# A nanobody against a Gracilinema caldarium plasmid stabilization protein

A tyrosine stands out from a helix on our target, the plasmid stabilization system protein of Gracilinema caldarium, and the starting nanobody gathers around its ring.

The target sequence: MNRDIVWSLDASDEFVEIILYITEHSGNNVARTIYEKIIKKIENLVDFPAIGRKVPELESVGNTEYYEIIESPWRIIYRYTENEVYIVSIIDGRRNIEEILYKKIIKGKIW

The starting nanobody: QVQLQESGGGLVQPGGSLRLSCAASGTTLRSPAIGWYRQAPGKERELVASILRYGLKIYAESVEGRFTISRDNVKNTLYLQMNSLKPEDTAMYYCRDFRTASWGQGTQVTVSS

Backbone model:
Amino acid sequence: MNRDIVWSLDASDEFVEIILYITEHSGNNVARTIYEKIIKKIENLVDFPAIGRKVPELESVGNTEYYEIIESPWRIIYRYTENEVYIVSIIDGRRNIEEILYKKIIKGKIW
Amino acid sequence: QVQLQESGGGLVQPGGSLRLSCAASGTTLRSPAIGWYRQAPGKERELVASILRYGLKIYAESVEGRFTISRDNVKNTLYLQMNSLKPEDTAMYYCRDFRTASWGQGTQVTVSS
């Protein structure tokens, strides 16, 4: 069964920022490689949405509906239904993830 | 659901040019990228060029300097200008919007003498 991929505005902007940063600091070839790796991992969720793990920082506060896959150092946070994979955020795992996620909860972007 | 229709392919001699078009229907909101992929016989699909939100462009190394991706937001149309075409550019070309996992029928580009 094919699922649609739905990108939140946050995830869309975060992806662009990641690729722009890599382009500026590491060049177009590296940026293309990272672009393709992230996209391929997200596409795999269409058929295998349960392959990710529960997000530990959200699970610790009782939220078990969000999953993550990792293209190091980036954590790709998502949820899914029978018909959709919803890409919530793409976050550099070296940053303070708890603060970032809690800000999203406060703004109603994650629940 | 987003629907994409590719056009502009054809037969061209080495060194020639083609311009591919991709007409999009449906909303374009929330997509981080739209781009062109190609698939040669017996090979996997590969990225050719992508344009991200706010205009960042990414090209495959094999086409950089020869191909130009562009987007007309008024017409909601993606273009691929292909110059200095080579036999190895022969492939079925697809446009892709990351709001969908589906692929269209594509448009064939054949470069031969």

We number sequentially along each chain, without an antibody numbering scheme. Every structure and effect here comes from computation, and none is measured.

That tyrosine is the target's Tyr35, initially surrounded by the binder's Ala33, Leu47, Ser50, Leu52, Ile58 and Phe98. The site also includes a helical face running from target Ser12 to Leu20, and a strand carrying Trp7. Each step mutates the best design so far and is judged against it.

## 1. P32V

We begin in the binder's CDR1, where Pro32 rests against the target's Trp7, Ser12 and Phe15. If P32V is introduced, binding is predicted to suffer. The variant cannot be placed reliably on the target. Valine is also hydrophobic, so perhaps what matters is how the proline ring restrains the loop. We keep proline.

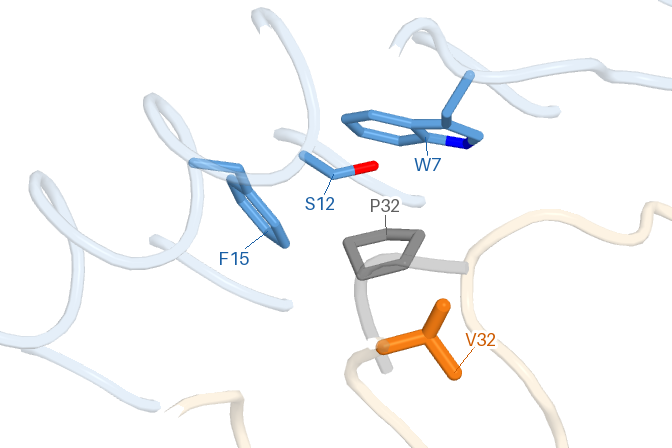
P32V beside target Trp7, Ser12 and Phe15, with the old side chain gray, the new one orange and the target's residues blue. Only one of the repeated predictions is pictured each time, with dashes for its possible hydrogen bonds; the text goes by what most predictions agree on, which may be fewer bonds.

## 2. Y54F

Y54F removes the hydroxyl from the binder's Tyr54, a CDR2 residue hydrogen-bonded to target Asp13. The computed call is weaker binding. No dependable pose emerges, and a polar group may be useful so near the acid, at least in this design. Tyrosine stays.

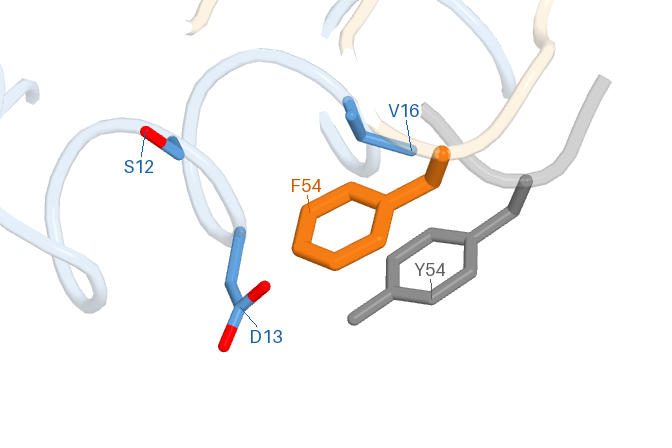
Y54F with target Ser12, Asp13 and Val16.

## 3. R30D

R30D reverses a charge in CDR1, where the binder's Arg30 leans on target Leu9. Swapping in aspartate is expected to leave an equally good binder. Asp30 finds no lasting partner, which suggests that the Leu9 contact contributes little. We stay with the starting design.

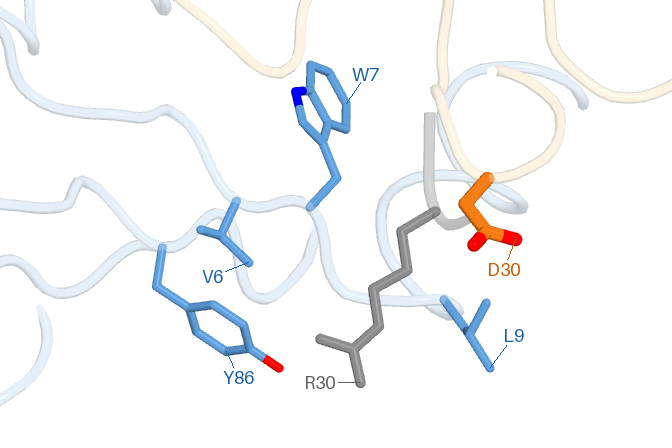
R30D with target Val6, Trp7, Leu9 and Tyr86.

## 4. R53Y

The binder's Arg53, in CDR2, touches target Ser12 and forms a salt bridge with Asp13. With R53Y, the predicted verdict is impairment. The complex becomes too uncertain to read. The ring may be awkward here, or this interface may depend on the salt bridge, and either way we retain arginine.

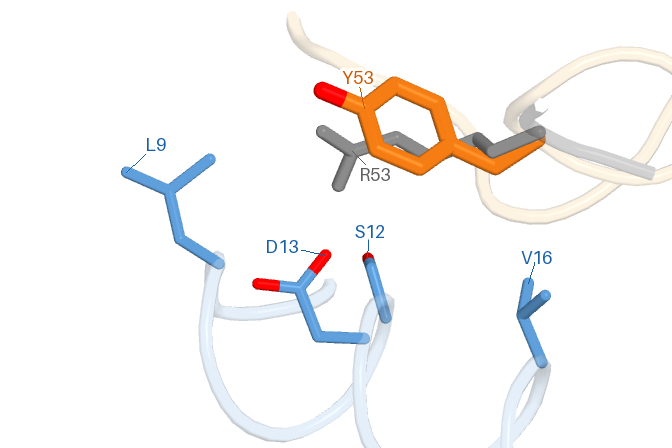
R53Y with target Leu9, Ser12, Asp13 and Val16.

## 5. I58L/F98D/R99F

Now we make three mutations together, I58L/F98D/R99F. The binder's Ile58, in CDR2, lies against target Ile19, Arg32 and Tyr35. In CDR3, Phe98 touches Tyr35 and Ile39 while its backbone hydrogen-bonds to Trp7, and Arg99 only grazes Asp4 and Ile5. The call is a large gain in predicted binding.

Leu58 adds target Ala31 to its neighbors. Asp98 stays against Tyr35 and Ile39 and now hydrogen-bonds to the tyrosine. Phe99 takes over the backbone bond to Trp7 and lays its ring against Trp7, Ser12 and Phe15. Elsewhere, binder Arg53 and Tyr54 reach target Val16 and Leu56 reaches Thr23, while Pro32 loses Trp7 and Ser12 and Leu52 loses Val16.

CDR3 seems to have shifted, offering an aromatic ring to an aromatic patch and a polar partner to Tyr35. We cannot credit any one mutation, and all three go forward.

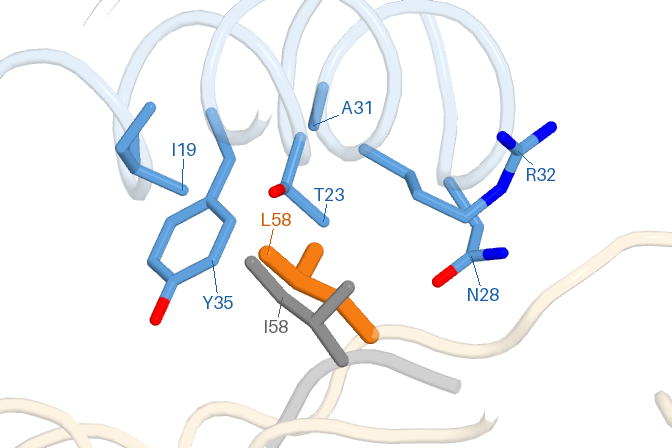
I58L with target Ile19, Ala31, Arg32 and Tyr35.

## 6. R53S/L58I/F99Q

In the current design, binder Arg53 hydrogen-bonds to target Ser12, pairs with Asp13 and touches Val16. Leu58 sits between the helices, and Phe99 covers the Trp7 patch. Swapping in R53S/L58I/F99Q is predicted to leave a much weaker binder. There is no trustworthy pose to inspect. Polar glutamine may suit the aromatic patch poorly, but the causes are entangled, and we discard the set.

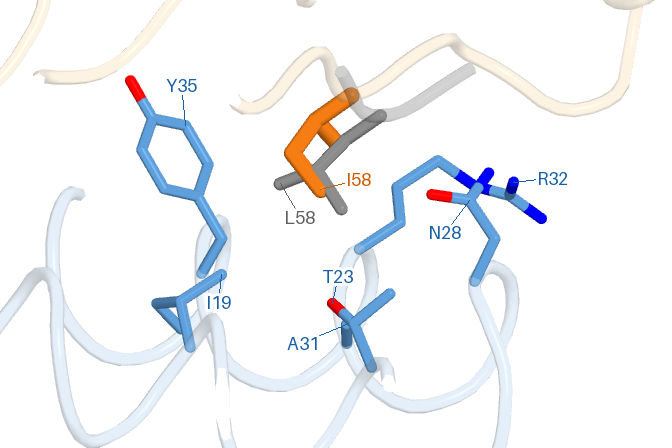
L58I with target Ile19, Ala31, Arg32 and Tyr35.

## 7. A101L

The binder's Ala101, in CDR3, now only brushes target Ile5 and Glu43. If A101L is introduced, binding is expected to improve. Leucine settles against both residues, probably filling space that a methyl group leaves open beside Ile5 and the carbon stem of Glu43. This becomes the best design so far.

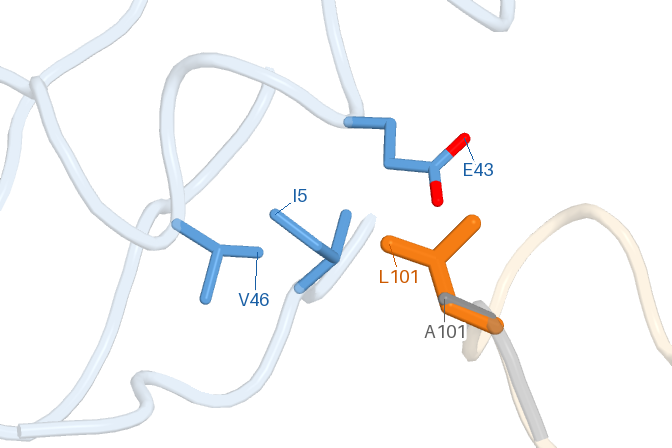
A101L with target Ile5, Glu43 and Val46.

## 8. F99I

F99I takes away the binder's ring that meets target Trp7, Ser12 and Phe15. The computed call is essentially unchanged binding. Ile99 keeps the backbone bond and the packing with Trp7, but gives up Ser12 and Phe15. Binder Pro32 regains Ser12, while Asp98 loses Ile39. Apparently a branched hydrophobic side chain can serve here too. Phe99 remains.

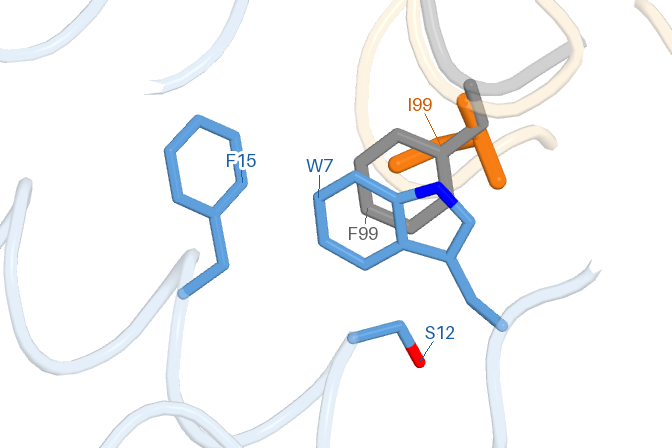
F99I with target Trp7, Ser12 and Phe15.

## 9. R53P

We return to binder Arg53 and its contacts with target Ser12, Asp13 and Val16. Swapping in R53P should leave about the same predicted affinity. Proline keeps only the Val16 contact. So the salt bridge looks dispensable in this design, whatever its role at step 4. With nothing gained, we keep arginine.

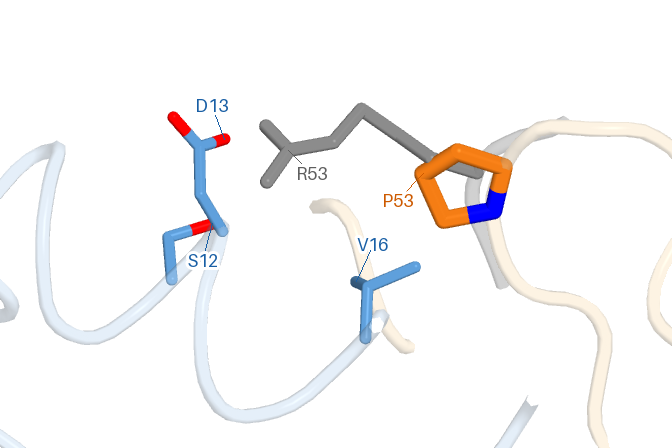
R53P with target Ser12, Asp13 and Val16.

## 10. R53T

R53T replaces the same arginine, bonded to target Ser12 and Asp13, with a short polar residue. If it is introduced, the predicted verdict is no real change. Threonine hardly reaches even Val16, suggesting that the rest of the interface holds without help from here. Arg53 stays.

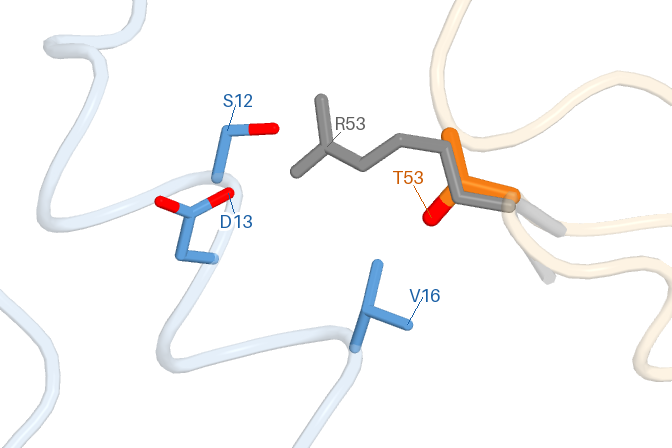
R53T with target Ser12, Asp13 and Val16.

## 11. K57Y

The binder's Lys57, in CDR2, makes only glancing contact with target Asn28. For K57Y, the call is that predicted binding stays about level. Tyrosine is just as distant, so its ring presumably has nothing to settle against. We do not adopt it.

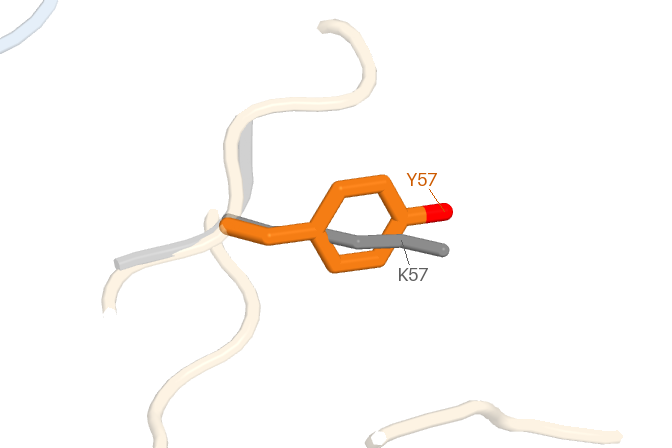
K57Y, with no target residue close enough to be drawn.

## 12. R53M/L58I/F99L

These mutations alter binder Arg53 by target Asp13, Leu58 by Ala31 and Tyr35, and Phe99 by Trp7. Swapping in R53M/L58I/F99L is expected to leave a weaker binder.

Met53 retains only Val16, and Ile58 loses Ala31. Leu99 keeps Phe15 and Trp7, including the backbone bond, but loses Ser12, which binder Pro32 picks up. Binder Ser50 also loses its hydrogen bond to Tyr35, and Asp98 lets go of Ile39. A looser grip around Tyr35 could be responsible, though we cannot trace it to one mutation. The set is dropped.

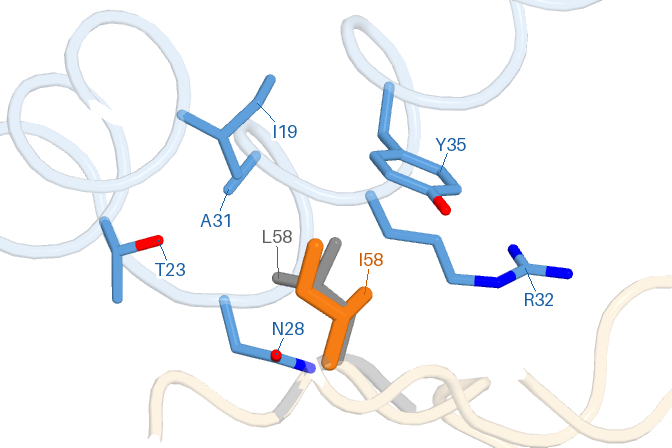
L58I with target Ile19, Ala31, Arg32 and Tyr35.

## 13. L52N/L56F/L101G

Here we mutate three binder leucines. In CDR2, Leu52 touches target Ile19 and Tyr35, and Leu56 touches Ile19, Leu20 and Thr23. In CDR3, Leu101 meets Ile5 and Glu43. If L52N/L56F/L101G is introduced, predicted binding falls sharply.

No reliable arrangement is found. Asparagine brings polarity to a greasy surface, phenylalanine may crowd the helix, and glycine removes the side chain that helped in step 7. Any of these could contribute, and all three leucines stay.

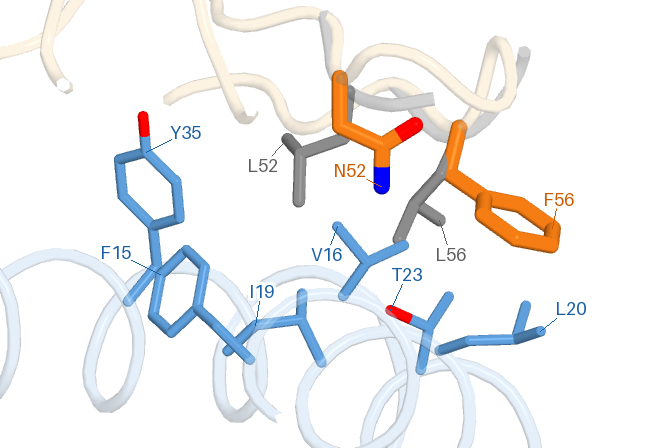
L56F and L52N, laid onto the earlier design's pose, with target Val16, Ile19, Leu20, Thr23 and Tyr35.

## 14. Y54N/L58I/F99T

Binder Tyr54 now rests on target Val16, without its original bond to Asp13. Y54N/L58I/F99T changes it along with Leu58, between the helices, and Phe99, on the Trp7 patch. The computed call is roughly unchanged binding.

Asn54 keeps Val16, Ile58 holds only Ile19 and Arg32, and Thr99 preserves the packing and backbone bond with Trp7. Binder Pro32 regains Ser12 as Arg53 loses its hydrogen bond there. Isoleucine at 58 is therefore tolerable in this company, and threonine may mimic the branched shape of isoleucine at 99. The best design so far stands.

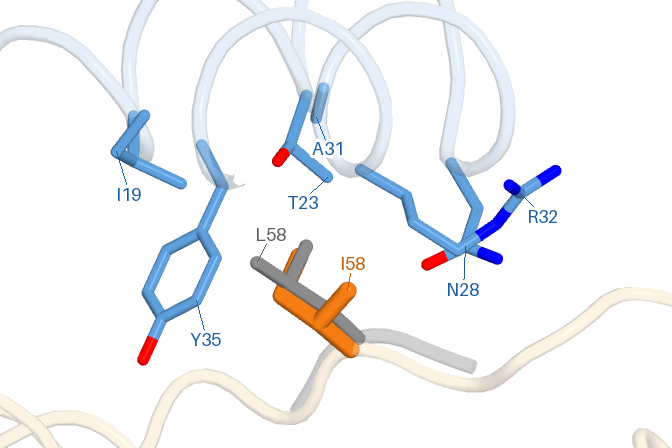
L58I with target Ile19, Ala31, Arg32 and Tyr35.

## 15. F99S

F99S alone shrinks the binder residue that covers target Trp7, Ser12 and Phe15. Swapping in serine is predicted to weaken the binder. Ser99 only skims Ile5 and Trp7, and the backbone bond disappears. Binder Pro32 now contacts Trp7, Ser12 and Phe15, apparently without making up the loss. Serine may be too small to hold the loop against the strand, so we keep Phe99.

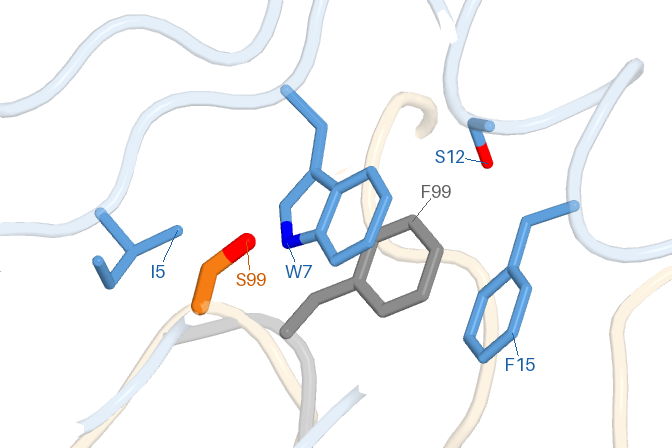
F99S with target Ile5, Trp7, Ser12 and Phe15.

## 16. K57T

K57T revisits binder Lys57, which scarcely reaches target Asn28. If it is introduced, the predicted verdict is improvement. Threonine makes the same faint contact, so the contacts do not explain the gain. We carry it forward.

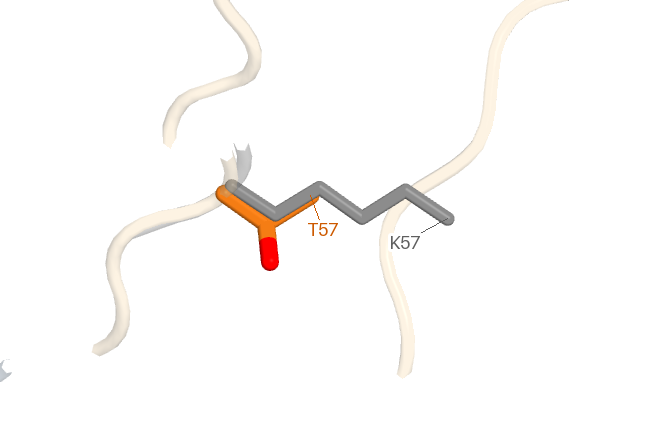
K57T, with no target residue close enough to be drawn.

## What this target wants

The best design overall carries K57T/I58L/F98D/R99F/A101L. It is predicted to bind far better than the start, with a confidently modelled interface.

Its sequence: QVQLQESGGGLVQPGGSLRLSCAASGTTLRSPAIGWYRQAPGKERELVASILRYGLTLYAESVEGRFTISRDNVKNTLYLQMNSLKPEDTAMYYCRDDFTLSWGQGTQVTVSS

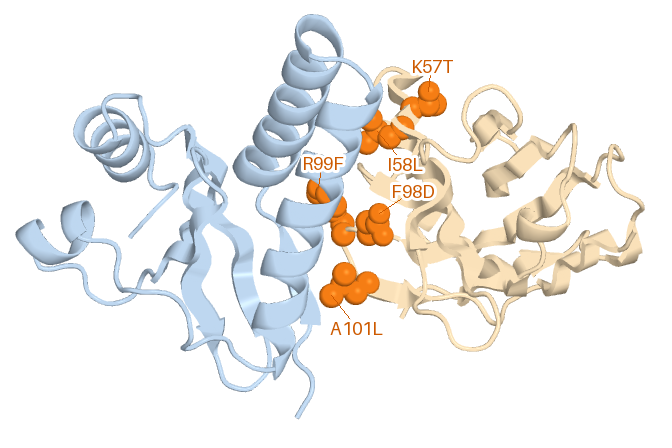
The whole final complex, with the target pale blue, the binder pale orange and the side chains that differ from the start as orange spheres.

The predictions favor enclosing target Tyr35 with hydrophobic side chains and hydrogen bonds from binder Ser50 and Asp98. Binder leucines 47, 52, 56 and 58 cover the helical surface around Tyr35 and Ile19. The backbone of binder Tyr59 bonds to target Asn28 and Arg32, and binder Arg96 pairs with Glu43, though neither is tested by mutation.

Along the target's strand, they favor a residue at binder position 99 that packs against Trp7 and supports the backbone bond. Phenylalanine or isoleucine serves, as does threonine in one combination. They also favor leucine at 101, beside target Ile5 and Glu43, and threonine at 57. Position 30 tolerates a charge reversal, and 53 accepts proline or threonine in the improved interface.

They argue against serine at 99, against replacing leucines 52, 56 and 101 together as in step 13 and, at least in the starting design, against valine at 32, tyrosine at 53 and phenylalanine at 54.